The surface this nanobody covered was largely greasy: loops rich in leucine beside a few strands, with charged side chains along one edge. It belonged to a Paenibacillus protein annotated as Exosporium leader peptide, possibly just one domain of it. Every structure and binding effect described here was inferred by computation, and none was observed in an experiment.

The target sequence: MATILDYQTNDALIGGGSLPFPVTNPLLGGVELEVATINLTPAATTNLLRFEGTIGWQPDLLLATPLLPILQVRIRVGSPTGTVIYETDDSALIGTGVLTTITDNILTVSFQHSIQASVVPAGSQSYFLTVAVRGLGSISIRGPVHFGAFVIAP

The starting nanobody: QVQLQESGGGLVQPGGSLRLSCAASGLTSSGYFMSWYRQAPGKERELVATTFSLPDTSQYADSVKGRFTISRDNAKNTVSLQMNSLKPEDTAVYYCNLDLLKRGYAPRYWGQGTQVTVSS

In silico complex, binder last:
């Protein structure tokens, strides 16, 4: 029987909000940005850490010919530059076979990810939700930004 | 399944040149980014240059602008990185990377890496 030992969340941006600056790719001076942090303390190395998150974002379409940004989402442990334990991505592409068409709507990426506590440093650790841009162009983080995790005894 | 194969690494003296090549196979889409990353010991991989297949556009890290040139052969799905005026700080494993654009995601593929060593 699985038992939930803890649940930690951070709603870094409640829906309908916006971060005050766009995120762009590293070649245009963009950096990987920490958007939420949680702390977890498993009771045993056999515990599961189950992460969840939601990020609302929008490509910047201020130009007539939009660029093709790719949202990168990571979970890092220990510090905002610590070991990556999870990565996913999102794209604003709306066509098939013919590229350069992207939506100007707000998009939402959601994820779930589980690891055993044995694969991270023992004891209390901080986990950092980060965003970055791949491809070309820039994005805005519009919200929501939710980051959470359960500590589960299997 | 997309597969990437790098070639062209080696040992070179400062001020020298190398040309890296990366061939992609298994592509079923025409829209993708091909990029070069590098990783020095003890550091994370860093983006060096990127180019898009349609339309063909390229960007470079400031540390390599004017010295490195990324180029594509779209008929062969091959990207090359011409590296001129090499410096010891360019020493790293160089990785070919492909981001394949799909609706709602961009799956990412890596080559095995090729070592570039710049030593006096």
């Amino acid at each position: 029987m699985a038992t939930i030992l803890d649940y930690q969340t951070n709603d870094a941006l409640i829906g309908g909000g916006s971060l005050p600056f766009p995120v762009t790719n590293p070649l245009l001076g963009g950096v990987e940005l920490e958007v939420a942090t949680i702390n977890l303390t498993p009771a045993a190395t056999t515990n599961l850490l189950r992460f969840e998150g939601t990020i609302g974002w929008q490509p910047d379409l201020l130009l007539a010919t939009p660029l093709l940004p790719i949202l990168q989402v990571r979970i890092r442990v220990g510090s905002p530059t610590g070991t990556v334990i999870y990565e996913t991505d999102d794209s604003a592409l709306i066509g098939t076979g013919v590229l350069t068409t992207i939506t100007d709507n707000i998009l939402t990426v959601s994820f779930q990810h589980s690891i055993q506590a044995s694969v991270v440093p023992a004891g209390s650790q901080s986990y950092f939700l980060t965003v970055a841009v791949r491809g070309l162009g820039s994005i805005s983080i519009r919200g929501p930004v939710h980051f959470g995790a359960f500590v589960i005894a299997p | 399944q997309v597969q990437l194969q790098e070639s062209g690494g080696g040992l070179v003296q400062p001020g020298g040149s190398l040309r890296l090549s990366c061939a992609a196979s298994g592509l079923t889409s025409s829209g993708y980014f091909m990029s070069w990353y590098r990783q020095a010991p003890g550091k994370e991989r860093e983006l060096v240059a990127t180019t898009f297949s349609l339309p063909d556009t390229s960007q470079y890290a400031d540390s390599v602008k004017g010295r490195f040139t990324i180029s594509r052969d779209n008929a062969k799905n091959t990207v090359s990185l011409q590296m001129n005026s090499l410096k010891p700080e360019d020493t790293a494993v160089y990785y070919c990377n492909l981001d394949l654009l799909k609706r709602g995601y961009a799956p990412r593929y890596w080559g095995q890496g090729t070592q570039v060593t710049v030593s006096s």

Numbering runs sequentially along each chain, with no antibody scheme. At the start, the binder's F33 lay among the target's L68, I70, G135 and L136, while CDR2 reached L68, L136, L27 and N25. In CDR3, D99 formed a salt bridge with the target's R134, L101 rested on L68 and I70, and K102 and A106 made backbone hydrogen bonds. Each candidate was built on the baseline, the best design up to that point, and compared with it.

The first candidate, S30N/F33L/A106S, was predicted to bind worse. Where the binder's F33 had touched the target's L68, I70, G135 and L136, leucine reached only G135. S106 kept the backbone hydrogen bond to D89 but lost I70 and R134, and position 30 stayed out of contact. The pose shifted, perhaps because the grip around I70 had loosened.

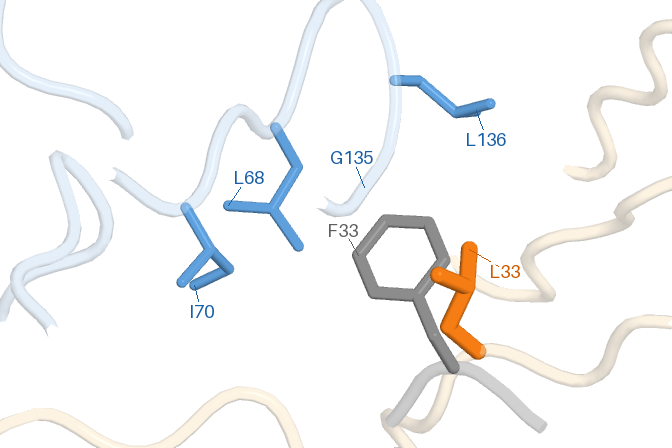
F33L beside the target's L68, I70, G135 and L136, with the old side chain gray, the new one orange and target residues blue. Only one of the repeated predictions is pictured each time, with dashes for its possible hydrogen bonds; the text goes by what most predictions agree on, which may be fewer bonds.

L54V/D99E/R108L was far less likely to bind, by the model, which could not place it reliably. The binder's L54 had made no lasting contact, but D99 and R108 had formed salt bridges with the target's R134 and E87. Glutamate keeps the charge at a longer reach and leucine discards it, so either could have upset this charged edge.

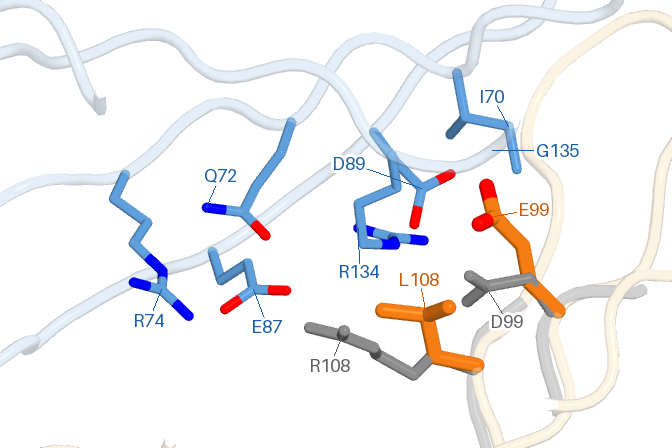
D99E and R108L, overlaid on the baseline pose near the target's R74, E87 and R134.

With S30D/D99P/A106G, predicted binding fell steeply and no dependable pose emerged. Proline removed the charge that had paired with the target's R134, and glycine removed the methyl group that had met I70. Both may also have reshaped CDR3.

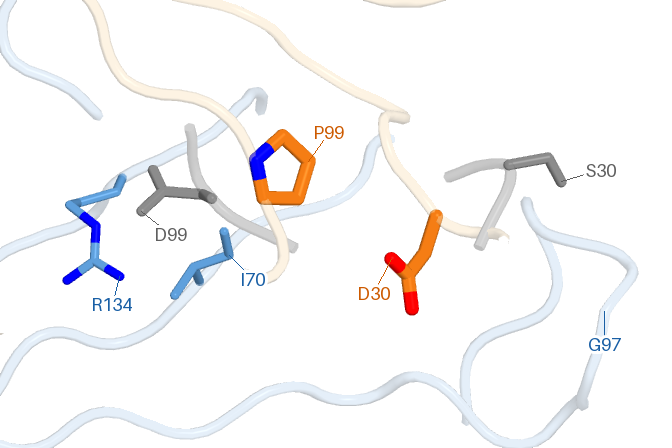
D99P and S30D on the baseline pose, with the target's I70, G97 and R134.

The model rated F33V/R103W/A106N much less likely to bind and left its position uncertain. Valine is much smaller than the ring that had spanned the target's L68 and L136, while tryptophan and asparagine added bulk beside L93 and I70. Any of these could have spoiled the fit.

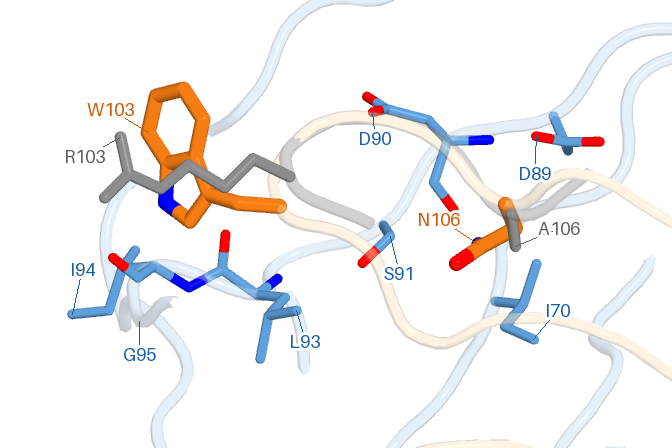
R103W and A106N on the baseline pose, near the target's I70, D89 and L93.

Next came G31S/D99V/L101Y, predicted to bind far worse, again without a settled pose. The binder's G31 had been out of contact. Valine could not pair with the target's R134, and tyrosine may have been too large for the leucine's place against L68 and I70.

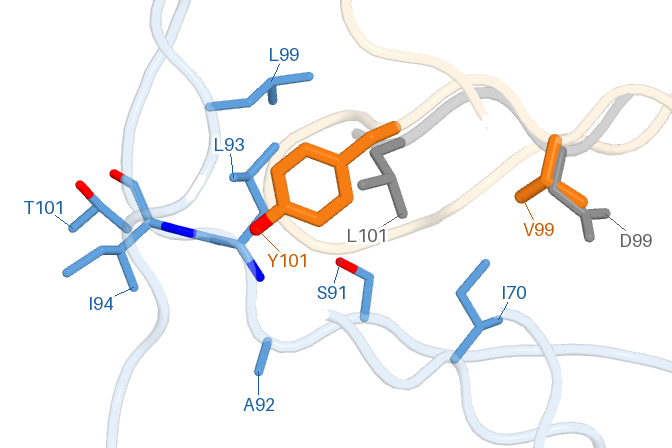
L101Y and D99V on the baseline pose, near the target's I70, S91 and L93.

L54V/D99Y/G104N also came out far less likely to bind, with no trustworthy complex. The binder's L54 and G104 had touched little or nothing, which made the lost salt bridge from D99 to the target's R134 the natural suspect, though glycine can matter for loop shape alone.

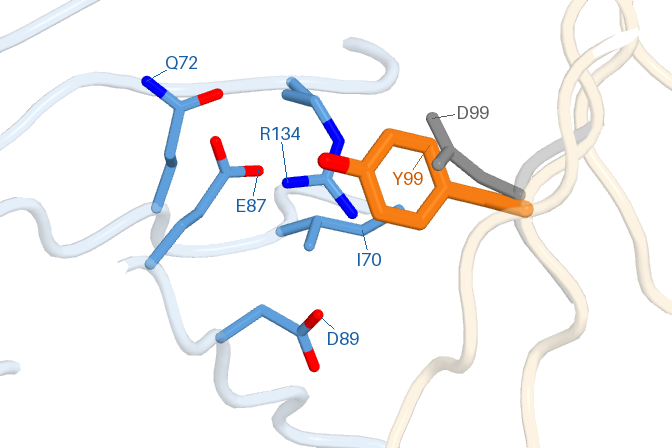
D99Y on the baseline pose, near the target's I70, D89 and R134.

For F33I/A106S/R108E, the prediction was much worse binding and no clear placement. Glutamate might have suited the target's R74 and R134, but it would also have faced E87, the arginine's former partner. Meanwhile, the edits at 33 and 106 changed side chains that had both leaned on I70.

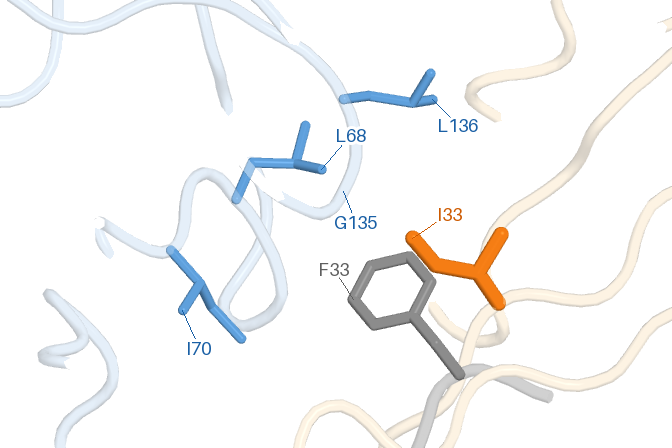
F33I with the target's L68, I70, G135 and L136.

G31F/F33H/Y105R was predicted to bind better. Glycine at 31 had made no steady contact, whereas phenylalanine reached the target's L68 and L93. H33 kept a flat ring against I70, G135 and L136 and added hydrogen bonds to the backbone of L68 and L136, which phenylalanine's side chain cannot make. R105, replacing a tyrosine that had only grazed the target, formed a salt bridge with D89 and a backbone hydrogen bond to S91. Each edit plausibly helped, and all three entered the new baseline.

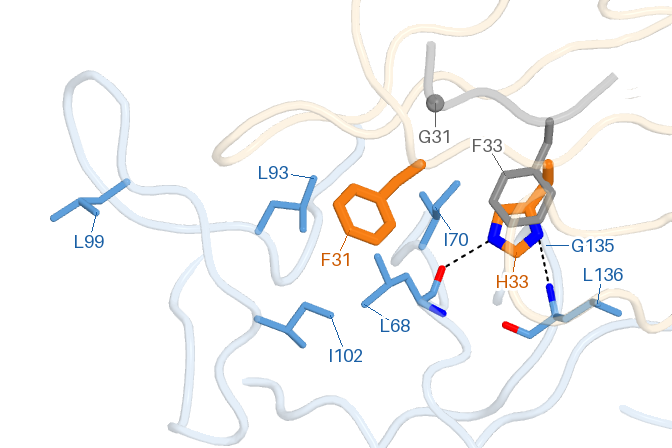
F33H and G31F among the target's L68, I70, L93 and L136.

Against that baseline, F31L/P55D/R108K was less likely to bind, by the model. Leucine at 31 held the target's L93 but lost L68, suggesting that the larger ring bridged them better. D55 remained peripheral, like the proline. K108 gained a salt bridge with E87, though it still sat near the like charges of R74 and R134.

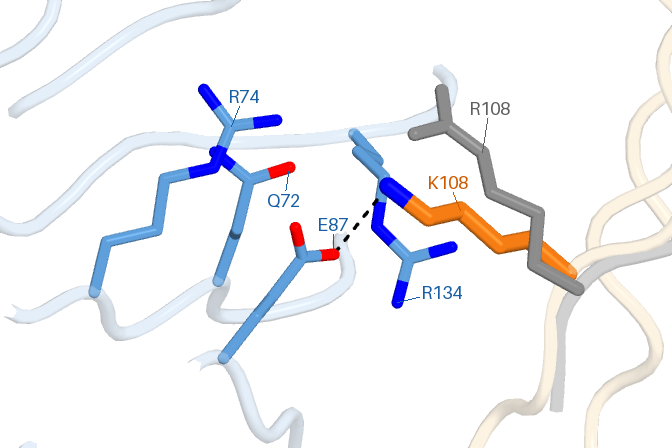
R108K with the target's Q72, R74, E87 and R134.

Predicted binding dropped sharply with F52W/R103H/G104D, and the pose became unreliable. Tryptophan may have crowded the target's L68 and L136, where F52 had rested. Histidine lacked the reach of R103, which by now met I94 and the backbone of G95, and D104 brought a negative charge toward the target's D89 and D90.

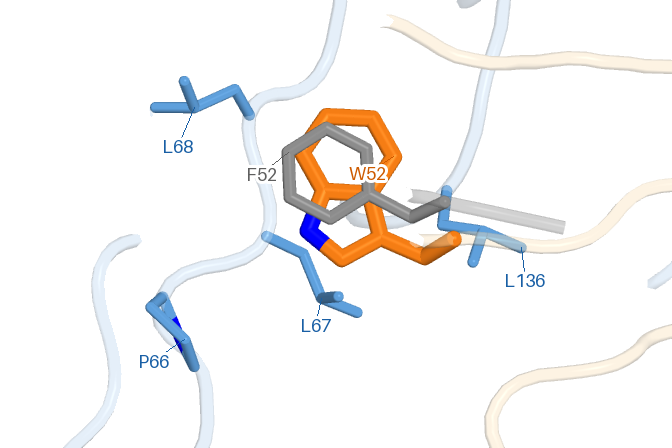
F52W on the baseline pose, beside the target's L67, L68 and L136.

T50I/F52L/L54I was more likely to bind, by the model. The binder's T50 had touched only the target's L136, and isoleucine extended that to L27 and G135. L52 kept L68 and L136 and picked up L67, while I54 merely brushed L68. Branched hydrocarbon side chains probably nested well among these leucines. All three edits were carried into the baseline.

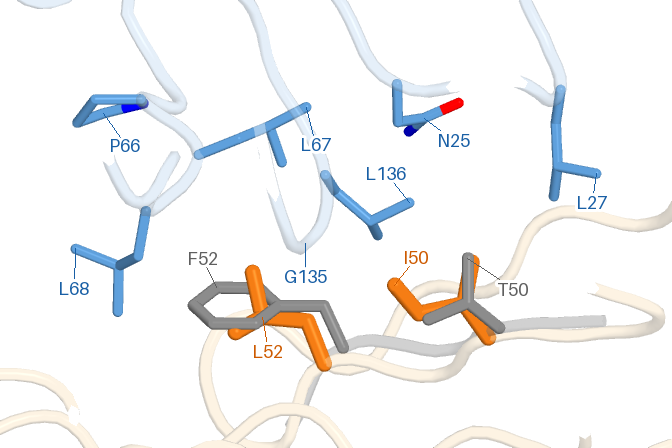
F52L and T50I among the target's L27, L67, L68 and L136.

L101F/G104T/R105H was predicted to bind far worse. F101 kept the target's L68 and I70 and added S91. Positions 104 and 105 made only glancing contact before and after, since R105's salt bridge was already absent from this baseline. Elsewhere, the binder's H33 lost its close fit against L136 and Q59 its hydrogen bond to N25, hinting that changes in CDR3 had nudged the wider interface.

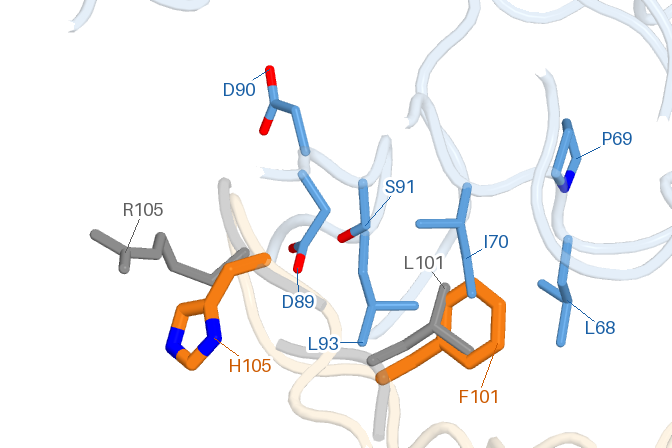
L101F and R105H near the target's L68, I70, D89 and S91.

The model judged I50L/D99S/P107L much less likely to bind and found no convincing pose. Leucine changed the branching beside the target's L27 and L136, and losing proline may have loosened CDR3. Serine gave up the salt bridge to R134, as other substitutions at 99 had.

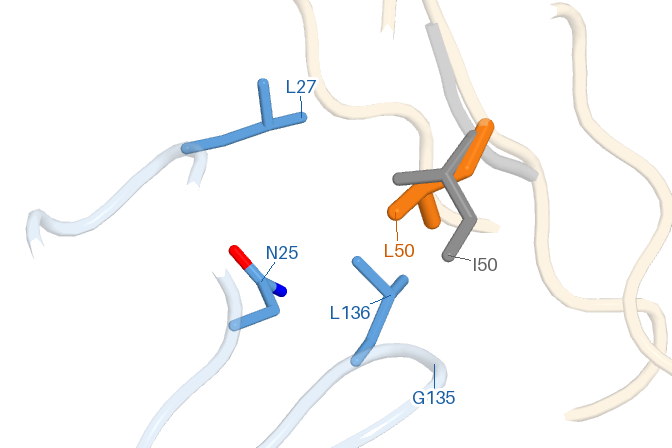
I50L on the baseline pose, beside the target's L27, G135 and L136.

H33I/A106S/R108E brought a large fall in predicted binding, with the placement left in doubt. Isoleucine could not make H33's hydrogen bonds to the target's backbone, and serine put a hydroxyl beside the greasy I70. These same three residues had fared similarly together on the starting design, so their separate effects remained unknown.

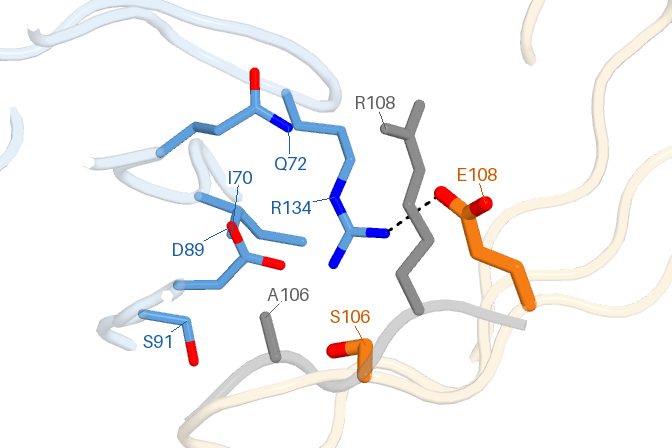
A106S and R108E near the target's I70, D89 and R134.

S58N/K102G/A106G, too, was predicted to bind much worse and could not be firmly positioned. The binder's S58 had only skimmed the target, but K102 and A106 had made backbone hydrogen bonds to S91, D89 and R134. Glycine can make such bonds, so added loop flexibility or the lost methyl against I70 seemed likelier causes.

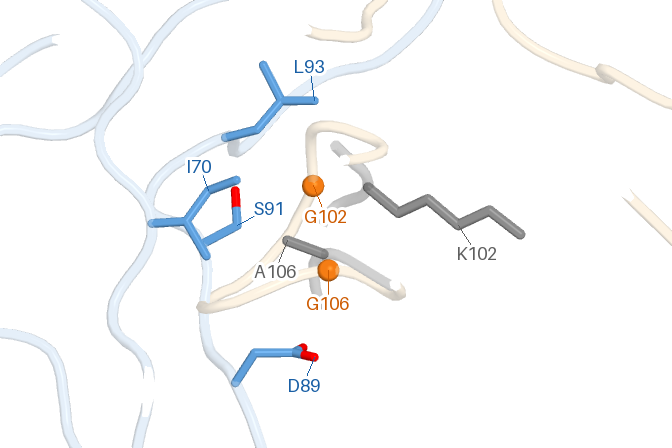
A106G and K102G on the baseline pose, near the target's I70, D89 and S91.

With F31Y/S58K/R105F, the model made binding far less likely. Y31 touched the target's L68, L93 and T100 just as phenylalanine had, K58 lost a faint contact, and F105 stayed marginal. The binder's H33 traded contact with L136 for L68 and I70, and R103 slipped off I94. These modest changes did not explain so large a drop.

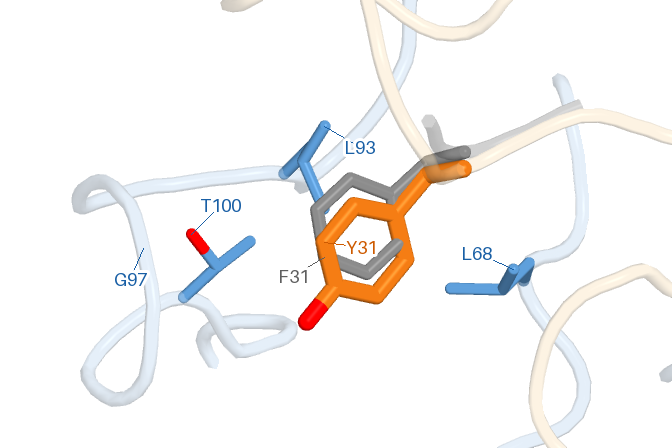
F31Y with the target's L68, L93, G97 and T100.

F31G/I50T/K102R was predicted to bind far worse. Returning 31 to glycine lost the target's L68, L93 and T100, and returning 50 to threonine lost L27. R102 kept the backbone hydrogen bond to S91. New bonds from the binder's G104 did not compensate, which suggested that the hydrophobic contacts mattered, although neither reversal was tested alone.

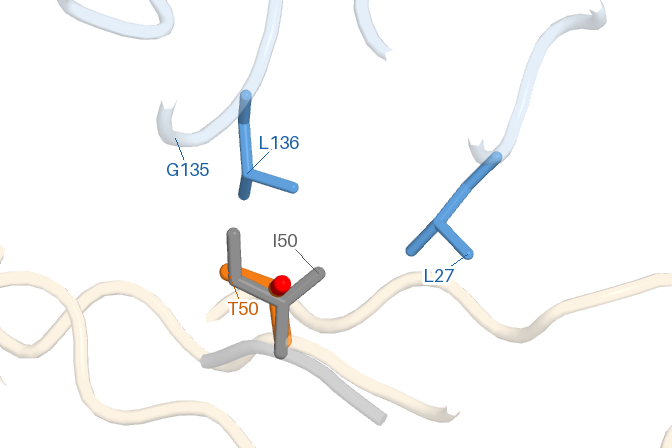
I50T beside the target's L27, G135 and L136.

The best design overall therefore carried G31F/F33H/T50I/F52L/L54I/Y105R. It was predicted to bind far better than the start, with a confidently modelled interface.

Its sequence: QVQLQESGGGLVQPGGSLRLSCAASGLTSSFYHMSWYRQAPGKERELVAITLSIPDTSQYADSVKGRFTISRDNAKNTVSLQMNSLKPEDTAVYYCNLDLLKRGRAPRYWGQGTQVTVSS

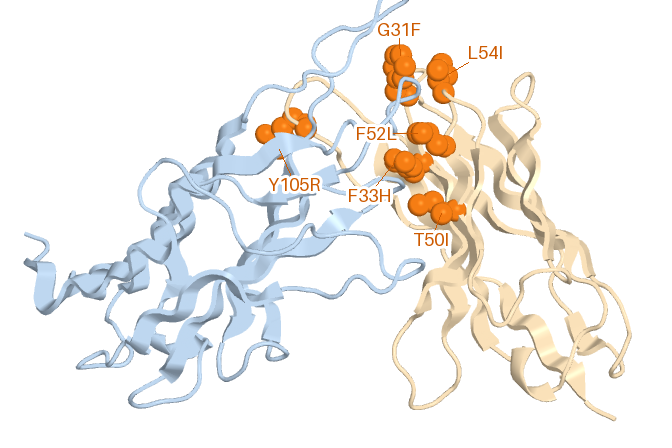
The whole complex, with the target pale blue, the binder pale orange and side chains that differ from the start as orange spheres.

So what did this target want? Edits always came in threes, so the lessons for single positions are inferences. The predictions favored broad hydrophobic coverage: phenylalanine at binder position 31 across the target's L68, L93 and T100, isoleucine at 50 against L27 and L136, and leucines at 52 and 101 around L68. At 33 they favored histidine, a flat ring able to hydrogen-bond to the exposed backbone of L68 and L136.

In the binder's CDR3, they favored keeping D99 paired with the target's R134, a small alanine at 106 against I70, and the backbone hydrogen bonds from 102 and 106. Arginines at 103, 105 and 108 also stayed, though the contacts justified the last two less clearly. The things to avoid, by these predictions, were any of the replacements tried for D99 or A106, aliphatic side chains at 33, bulkier rings at 52 or 101, and giving up hydrophobic reach at 31 and 50.